Substitutions in an antibody Fv modelled against antibiotic biosynthesis monooxygenase

The target is antibiotic biosynthesis monooxygenase from Labrenzia sp. OB1.

Target sequence: MPSSLFIFAEIKPKPEHFKDAQKAIIGILDQTRAESGCRSFKLFEAPDQDTLYLFEEWQDQDALDQHHAQPYTSAVFKAYEGWLAQPPHILPLHGVK

Starting heavy and light chains, each numbered sequentially: VH: QVQLQQSGPELVRPGASVKMSCKASGYPFPFTAMHWVKQRPGQALEWIGMIIPINGETTLNQKFRGKATLNVDKSSNTAYMQLSSLTSEDSAVYYCARGFTTLKYWGQGTTLTVSS VL: DIQMTQSPASLSASVGETVTITCRASENIDNYLTWYQQKQGKSPQLLVYNADKLLEGVPSRFSGSGSGTQFSLKINSLQPEDFGGYFCQHYYSYPWTFGGGTKLEVK

This is the structural model for those sequences.
């Protein structure tokens, strides 16, 4: 099995924008999962609805770069400029056998 | 059309500090790690560290702790590296490069000469 | 830190020959290894990642192999543009480290 690039992201929107931030990512789930280099793209929320979590699995760095270049991804990045309470926490990860 | 444009050559005296830049374009700068690498003739390349621009978090090679400081300016899509207490051992070409795992895109390099 | 031992340090060969460059890691790095080409005065260019995956656009005469601690870059039927520097790098853990490099020169 080829190694994957895993990304974990923790996203904390401003309370008044939590639903906006959630809807923006929901709006790109199907397109993102359809990308040939996307192996997994999963959105979670904490039960208190203050934090969104993304677990992403990409074929390699080039697959992630292609995702970031998509117009629908860029639209989310732009919308988020005003919606976040703090900068996202982003962790590149390796899989453990 | 990813491009990393580094600042020009530097000639500095021992004991001084220098700050060099790496201006990024063609990708969403905040969301991909930026790395810095040192290259001296006759020696293996050395990984200095990386910074994730969206939150400013850094990971440094222990060898460069106290020597290198990494920063970003998200509004200008520019990464910075400052090197302090310069000696002749710091004379090298320094590269920036981007990616979380593989480094496909590199800047053109900044040559630093530390002369007495 | 994981040390990468690259050999040979220099290599002379003729156009059309096949050459192999090796890297050994001091610890298991699975397949988290890249190979770069670097021409004099230029930035490194990525050739191979994940030990054996050829970057799109890199000629098929290049191939990488290995896993664990032993890795090779093979160049079949050398072309004039293949002469220059080559080095490996692991990205298994921090700090990332590089092999000492191989200078490939025309005989």
């Amino acid at each position: 099995m080829p190694s994957s690039l895993f990304i974990f992201a923790e996203i904390k929107p401003k309370p008044e924008h939590f639903k906006d931030a959630q809807k923006a990512i929901i709006g790109i789930l199907d397109q993102t999962r359809a990308e040939s280099g996307c192996r997994s793209f999963k959105l979670f929320e904490a039960p208190d609805q203050d934090t969104l979590y993304l677990f992403e699995e990409w074929q390699d760095q080039d697959a992630l770069d292609q995702h970031h270049a998509q117009p629908y991804t860029s639209a989310v990045f732009k919308a988020y400029e005003g919606w976040l309470a703090q900068p996202p926490h982003i962790l590149p990860l390796h899989g453990v056998k | 059309q990813v491009q990393l444009q580094q600042s020009g050559p530097e000639l500095v005296r021992p004991g001084a500090s220098v700050k060099m830049s790496c201006k990024a374009s063609g990708y969403p700068f905040p969301f991909t790690a930026m790395h810095w690498v040192k290259q001296r003739p006759g020696q293996a390349l050395e990984w200095i560290g990386m910074i994730i621009p969206i939150n400013g978090e850094t990971t440094l090679n222990q060898k460069f702790r106290g020597k290198a400081t990494l920063n970003v300016d998200k509004s200008s899509n520019t990464a910075y590296m400052q090197l302090s207490s310069l000696t002749s051992e710091d004379s090298a070409v320094y590269y920036c490069a981007r990616g979380f795992t593989t480094l496909k895109y590199w800047g053109q390099g900044t040559t630093l000469t530390v002369s007495s | 830190d994981i040390q990468m031992t690259q050999s040979p340090a220099s290599l002379s060969a003729s156009v059309g020959e096949t050459v192999t460059i090796t890297c050994r890691a001091s610890e298991n790095i699975d397949n988290y290894l890249t190979w770069y080409q670097q021409k004099q005065g230029k930035s490194p260019q990525l050739l191979v990642y994940n030990a054996d995956k050829l970057l799109e656009g890199v000629p098929s005469r290049f191939s990488g192999s290995g896993s664990g601690t032993q890795f090779s870059l093979k160049i079949n039927s050398l072309q004039p543009e293949d002469f220059g520097g080559y080095f490996c790098q692991h990205y298994y853990s921090y700090p990332w480290t590089f092999g000492g490099g191989t200078k490939l020169e025309v005989k």

All structures are computed, and every statement about binding rests on a predicted interface rather than a measurement.

1. The first candidate changes heavy glycine 99 to leucine in CDR-H3, where the glycine only grazes target Gln61. Set against the starting design, it is predicted to bind far worse and is dropped. No reliable binding pose emerges. The loop may lack room for leucine, or may need a backbone conformation that only glycine adopts easily.

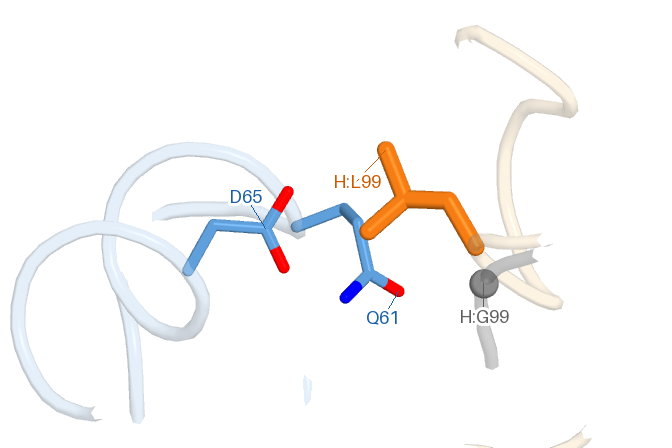
Heavy glycine 99 to leucine, overlaid on the earlier pose near target Gln61 and Asp65, with the old residue gray, the new one orange and target residues blue. Dashes in these pictures mark polar contacts in a single prediction; only those that persist from model to model count as bonds in the text.

2. Heavy lysine 104 to aspartate reverses a CDR-H3 charge that forms a salt bridge with target Asp62. The substitution seems to hurt predicted binding and is not kept. Asp104 lies close to target Asp65, so repulsion probably replaces attraction. Heavy Phe31 gains contact with target His68, but other contacts disappear, including the backbone hydrogen bond from heavy Thr101 to target Gln61.

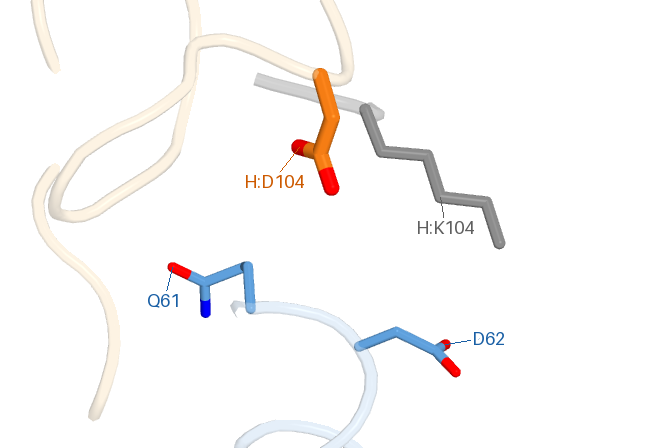
Heavy lysine 104 to aspartate, with target Gln61 and Asp62.

3. Heavy arginine 98 to alanine shortens the CDR-H3 residue that pairs with target Asp65. In silico, this looks like a downgrade, and arginine stays. Ala98 makes no lasting contact with the target, and heavy Phe100 loses target Ile90. The salt bridge likely both attracts the target and helps position the loop.

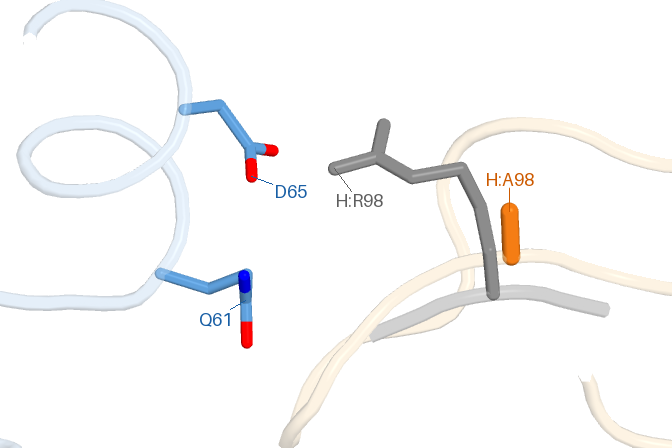
Heavy arginine 98 to alanine, with target Gln61 and Asp65.

4. Light aspartate 30 to asparagine neutralizes a CDR-L1 residue in marginal contact with target Lys97. Predicted binding is about level with the running best, which is retained. Asn30 has no persistent target partner, suggesting that this peripheral charge contributes little.

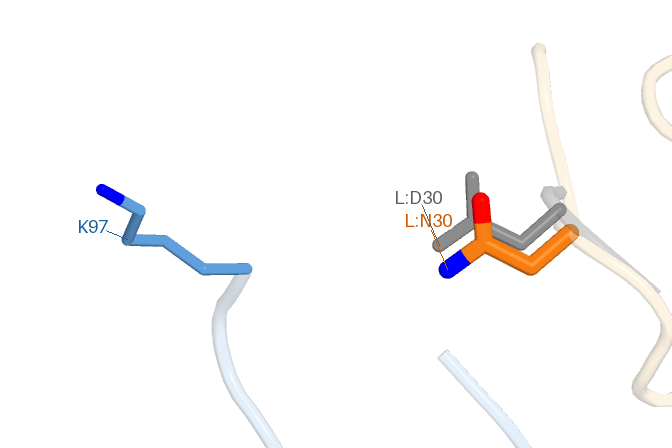
Light aspartate 30 to asparagine, with target Lys97.

5. Heavy proline 28 to leucine alters a CDR-H1 residue resting against target His68 and Phe77. The change seems not to matter for predicted binding and is set aside. Leu28 meets the same two rings, so either nonpolar side chain appears adequate to cover them.

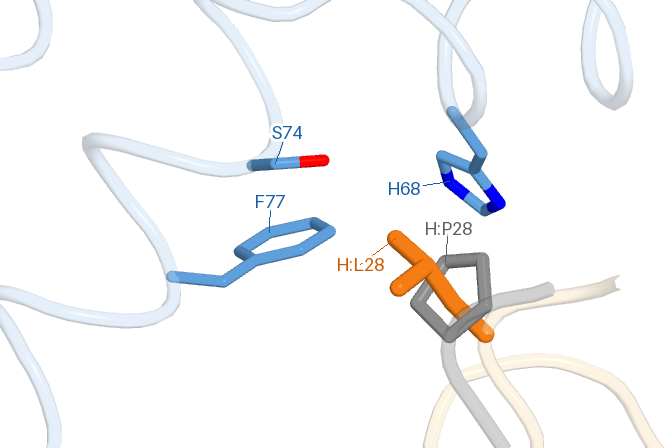
Heavy proline 28 to leucine, with target His68, Ser74 and Phe77.

6. Heavy phenylalanine 31 to isoleucine replaces the CDR-H1 ring that contacts target Phe77. The computed result is roughly a draw, and phenylalanine remains. Ile31 reaches both target His68 and Phe77, while heavy Pro28 loses Phe77. Contact seems to be redistributed rather than increased, and an aromatic ring appears unnecessary here.

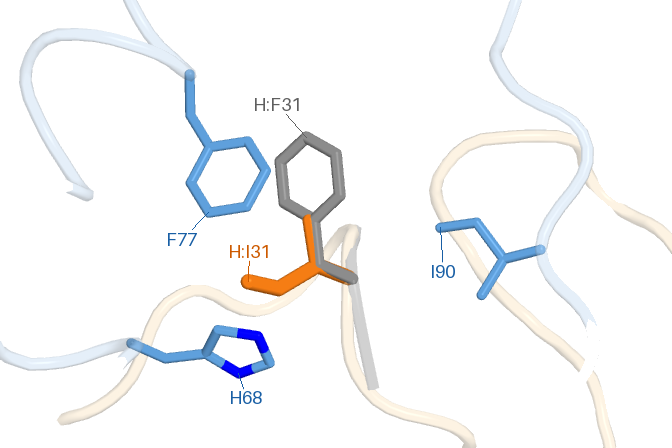
Heavy phenylalanine 31 to isoleucine, with target His68, Phe77 and Ile90.

7. Heavy threonine 101 to tyrosine enlarges a CDR-H3 residue whose backbone hydrogen-bonds to target Gln61. Against the running best, predicted binding is essentially unchanged, and the candidate is not adopted. Tyr101 keeps that bond, lies against target Leu5, Pro92, Leu93 and His94, and hydrogen-bonds to the backbone of target Phe6 and Leu93. Light Tyr32 loses target Ser3, but the contacts do not really explain why so many additions bring no gain.

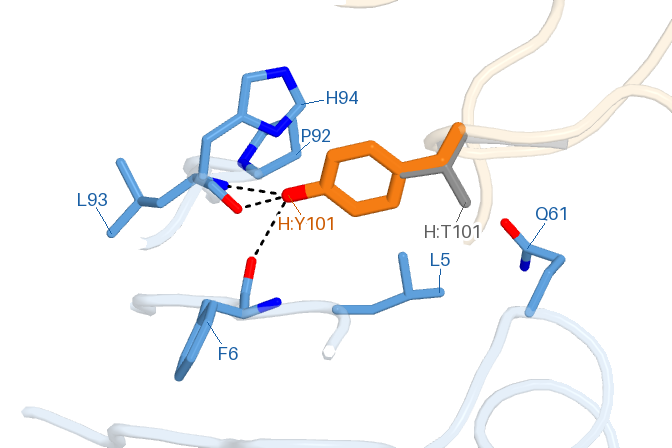
Heavy threonine 101 to tyrosine, with target Leu5, Phe6, Gln61, Pro92, Leu93 and His94.

8. Heavy phenylalanine 100 to tyrosine adds a hydroxyl to the CDR-H3 ring that sits among target Ile7, Leu64, Ile90 and Pro92, with its backbone bonded to target Gln61. This seems to help predicted binding, and the candidate becomes the running best. Tyr100 preserves these interactions and also reaches target Leu5, although heavy Pro28 loses target Phe77. The hydroxyl shows no hydrogen bond to the target, so the benefit may come from a fuller fit in this hydrophobic site.

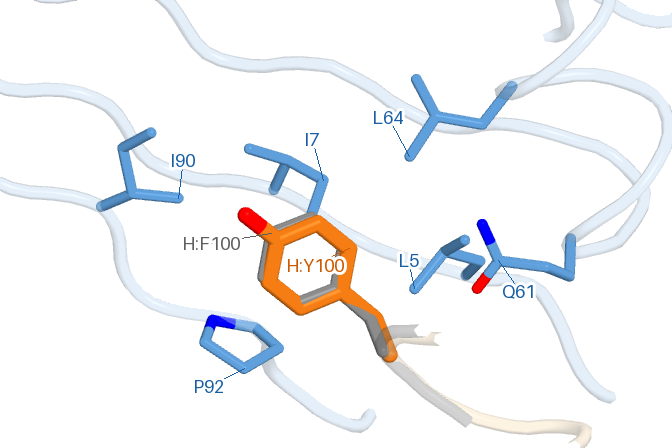
Heavy phenylalanine 100 to tyrosine, with target Leu5, Ile7, Gln61, Leu64, Ile90 and Pro92.

9. Heavy threonine 102 to isoleucine modifies a CDR-H3 residue that just brushes target Gln61. In the model it is a step down, and threonine is kept. Ile102 makes fuller contact with Gln61, but a purely nonpolar group may be a poor neighbour for that polar amide.

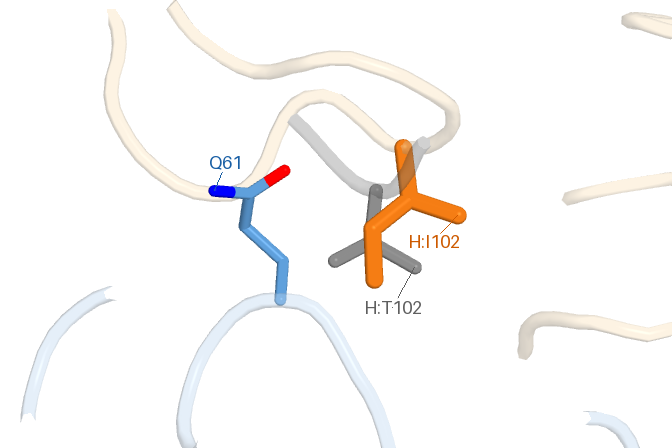
Heavy threonine 102 to isoleucine, with target Gln61.

10. Heavy isoleucine 52 to tryptophan enlarges a CDR-H2 residue in slight contact with target Ile90 and Pro92. Predicted binding is inferior to that of the running best, and the candidate is dropped. Trp52 settles against both residues, while heavy Tyr100 loses them and instead contacts target Gln61 and hydrogen-bonds to target His68. Heavy Asn55 gains target Pro87, and heavy Thr101 loses target Leu5. The indole appears to compete with Tyr100 for the same surface.

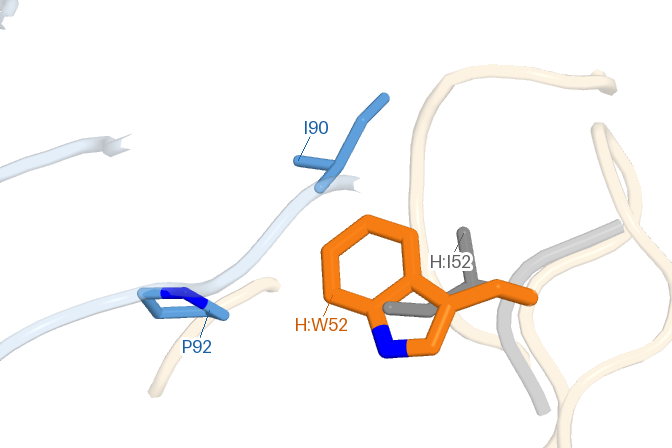
Heavy isoleucine 52 to tryptophan, with target Ile90 and Pro92.

11. Light lysine 53 to arginine keeps the charge of a CDR-L2 residue that has no consistent target contact in the running best. It seems to make little difference to predicted binding and is not carried forward. Arg53 leans against target Pro2, and heavy Pro30 picks up target Phe77. Contact with the target's N-terminal end, which may be mobile, probably offers little through this side chain.

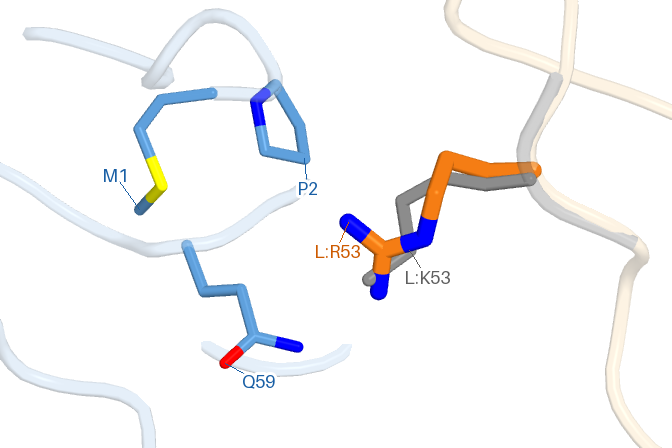
Light lysine 53 to arginine, with target Met1, Pro2 and Gln59.

12. Light asparagine 31 to aspartate places a charge on a CDR-L1 residue that hydrogen-bonds to target Ser3. In silico, this looks like an upgrade, and it joins heavy Tyr100 in the running best. Asp31 bonds to both the side chain and the backbone of Ser3. A carboxylate can accept hydrogen bonds from a hydroxyl and a backbone NH together, which likely secures this segment better.

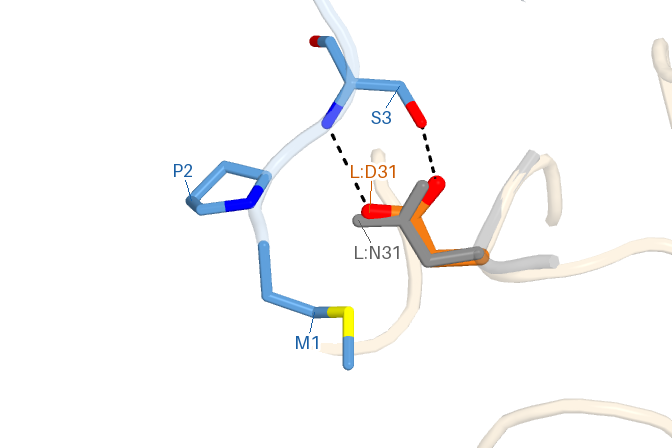
Light asparagine 31 to aspartate, with target Met1, Pro2 and Ser3.

13. Heavy isoleucine 54 to leucine moves the branch point of a CDR-H2 side chain lying against target Pro88. Predicted binding is comparable to that of the running best, so isoleucine stays. Leu54 keeps Pro88 and extends to target Phe77 and Ile90. The wider contact brings no evident benefit, and either isomer seems to suit this nonpolar surface.

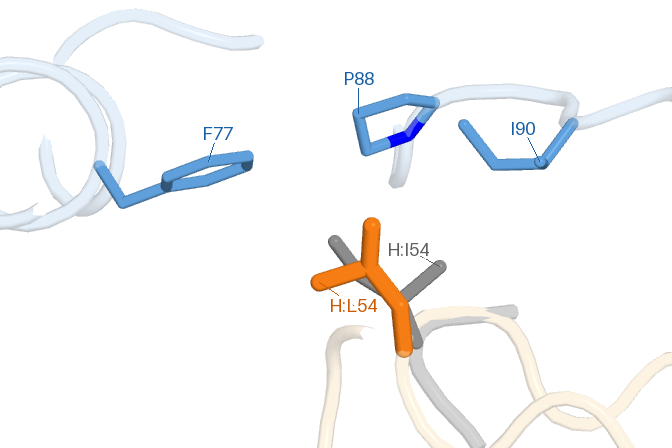
Heavy isoleucine 54 to leucine, with target Phe77, Pro88 and Ile90.

14. Light tyrosine 49 to tryptophan changes a framework residue that rests against target Asp60 and hydrogen-bonds to it. The substitution appears to weaken predicted binding and is discarded. Trp49 touches target Ser3 and Asp60 but lacks the hydrogen bond. Light Asp31 loses its bond to the Ser3 backbone, light Tyr32 loses Ser3, and heavy Thr101 loses its bond to target Gln61. Salt bridges form from heavy Lys104 to target Asp62 and from light Asp31 to target Lys97, but apparently cannot offset the disturbance from the larger ring.

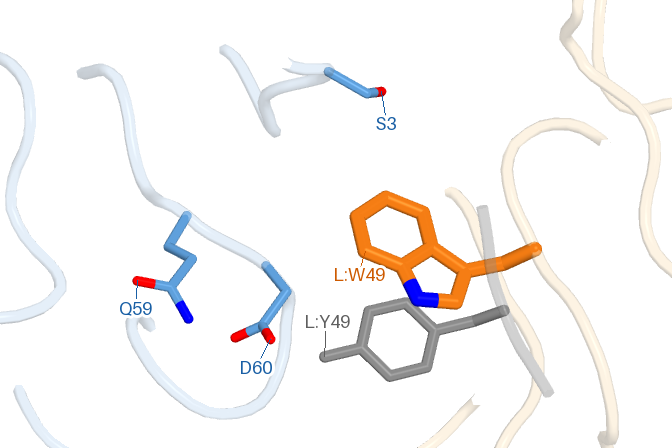
Light tyrosine 49 to tryptophan, with target Ser3, Gln59 and Asp60.

15. Light tyrosine 32 to leucine trims a CDR-L1 side chain in contact with target Ser3 and His94. The computed result is an improvement, and this candidate becomes the running best. Leu32 touches the same two residues, so the contacts alone do not account for the gain. A smaller side chain may fit against them with less crowding.

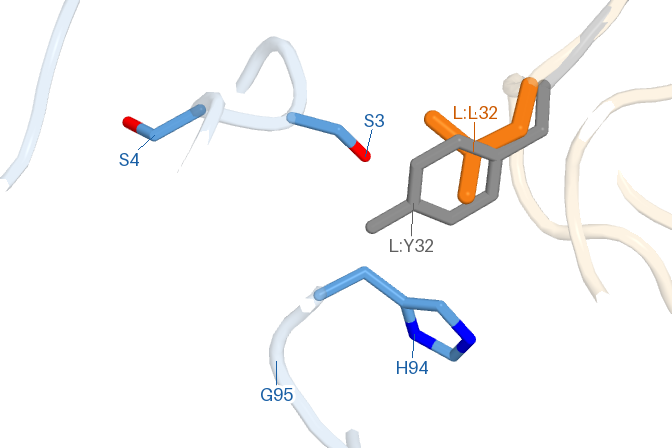
Light tyrosine 32 to leucine, with target Ser3, Ser4, His94 and Gly95.

16. Heavy arginine 98 to tyrosine puts a neutral ring in place of the partner of target Asp65. Predicted binding falls far below that of the running best, and arginine is retained. Tyr98 scarcely reaches Asp65, and a salt bridge from heavy Lys104 to target Asp62 does not compensate. Together with the alanine result, this suggests that the position needs a positive charge, which bulk cannot replace.

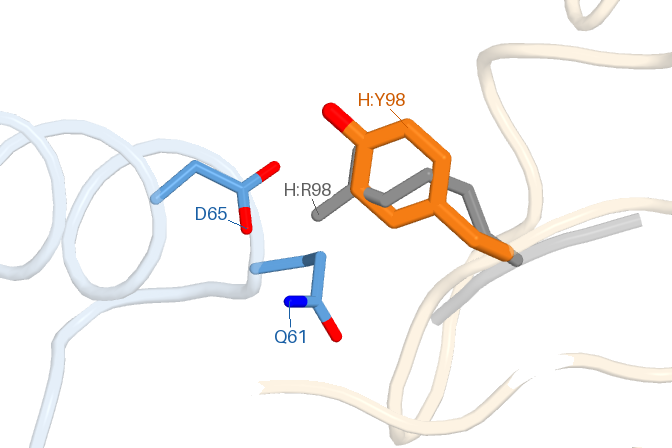
Heavy arginine 98 to tyrosine, with target Gln61 and Asp65.

17. Heavy glycine 99 to alanine adds a single methyl group where the loop passes close to target Gln61. This seems to hurt predicted binding severely, and glycine stays. As with leucine, the model finds no dependable pose. Since even a methyl group is poorly tolerated, the likely constraint is very tight space or a glycine-specific backbone shape.

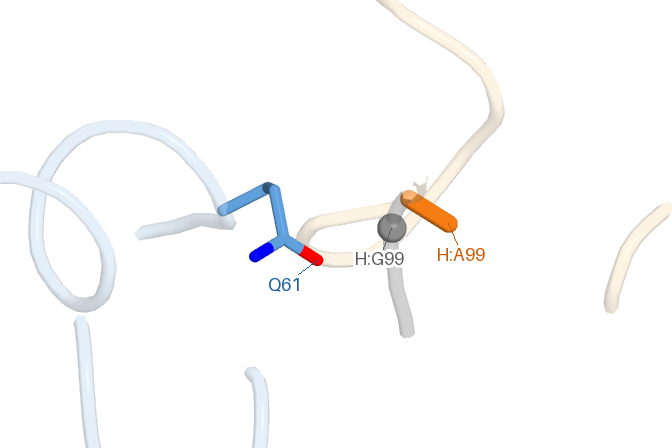
Heavy glycine 99 to alanine, overlaid on the earlier pose near target Gln61.

18. Heavy threonine 102 to valine exchanges a hydroxyl for a methyl group on a residue that only skims target Gln61. In silico, it looks like a downgrade and is not kept. Val102 lies against Gln61, and heavy Lys104 gains a salt bridge to target Asp62. Valine is nearly the size of threonine, so the loss of the hydroxyl, shared with isoleucine, is a likelier cause than bulk.

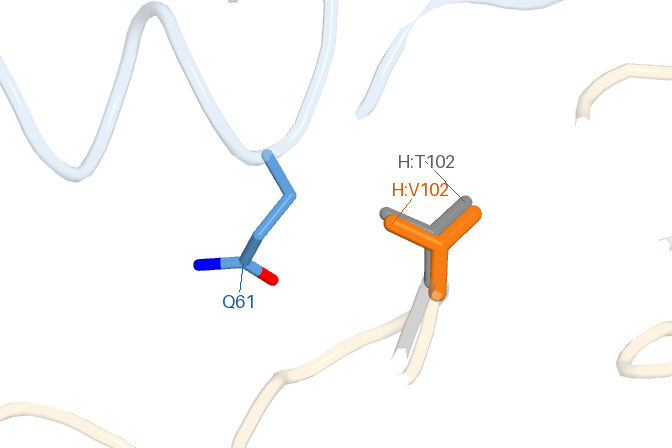
Heavy threonine 102 to valine, with target Gln61.

The best design overall is candidate 15, which combines heavy phenylalanine 100 to tyrosine, light asparagine 31 to aspartate and light tyrosine 32 to leucine. It is predicted to bind far better than the starting design, and its interface is modelled with confidence.

Final sequences: VH: QVQLQQSGPELVRPGASVKMSCKASGYPFPFTAMHWVKQRPGQALEWIGMIIPINGETTLNQKFRGKATLNVDKSSNTAYMQLSSLTSEDSAVYYCARGYTTLKYWGQGTTLTVSS VL: DIQMTQSPASLSASVGETVTITCRASENIDDLLTWYQQKQGKSPQLLVYNADKLLEGVPSRFSGSGSGTQFSLKINSLQPEDFGGYFCQHYYSYPWTFGGGTKLEVK

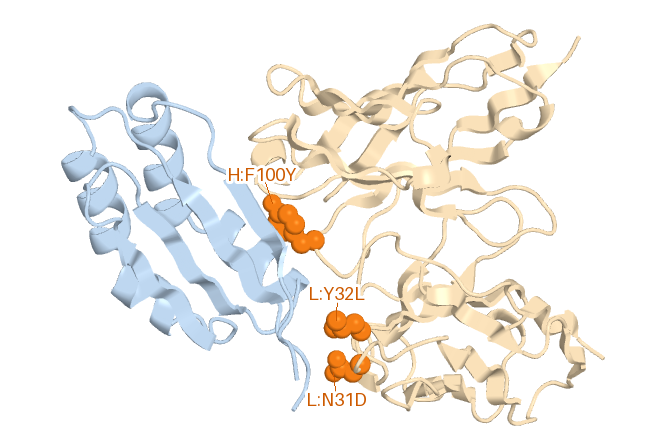
The final complex, with the target pale blue, the binder pale orange and the side chains that differ from the start as orange spheres.

The predictions favor an interface centred on CDR-H3. Heavy position 100 does best with tyrosine, of the two rings compared, seated among target Ile7, Leu64, Ile90 and Pro92. Its backbone and that of heavy Thr101 hydrogen-bond to target Gln61. Around it, the models prefer arginine at heavy 98 to pair with target Asp65, glycine at 99 and a small polar threonine at 102. At heavy 104, lysine is favored over an acid, although its salt bridge is absent from the final model.

On the light chain, the predictions favor aspartate at 31 to accept hydrogen bonds from target Ser3, leucine at 32 against target Ser3 and His94, and tyrosine at 49 to bond with target Asp60. Heavy Asn55, heavy Glu57 and light Tyr92 hydrogen-bond to target Pro88, His89 and His94, respectively, but their importance is untested. Heavy 28, 31 and 54 accept the nonpolar alternatives tried, heavy 101 accepts tyrosine, and light 30 and 53 tolerate conservative changes.

The predictions argue against any side chain at heavy 99, loss of the charge at heavy 98, an acid near target Asp65, nonpolar residues at heavy 102, and tryptophan at heavy 52 or light 49. Extra contacts alone do not reliably improve predicted binding, particularly when they displace existing ones.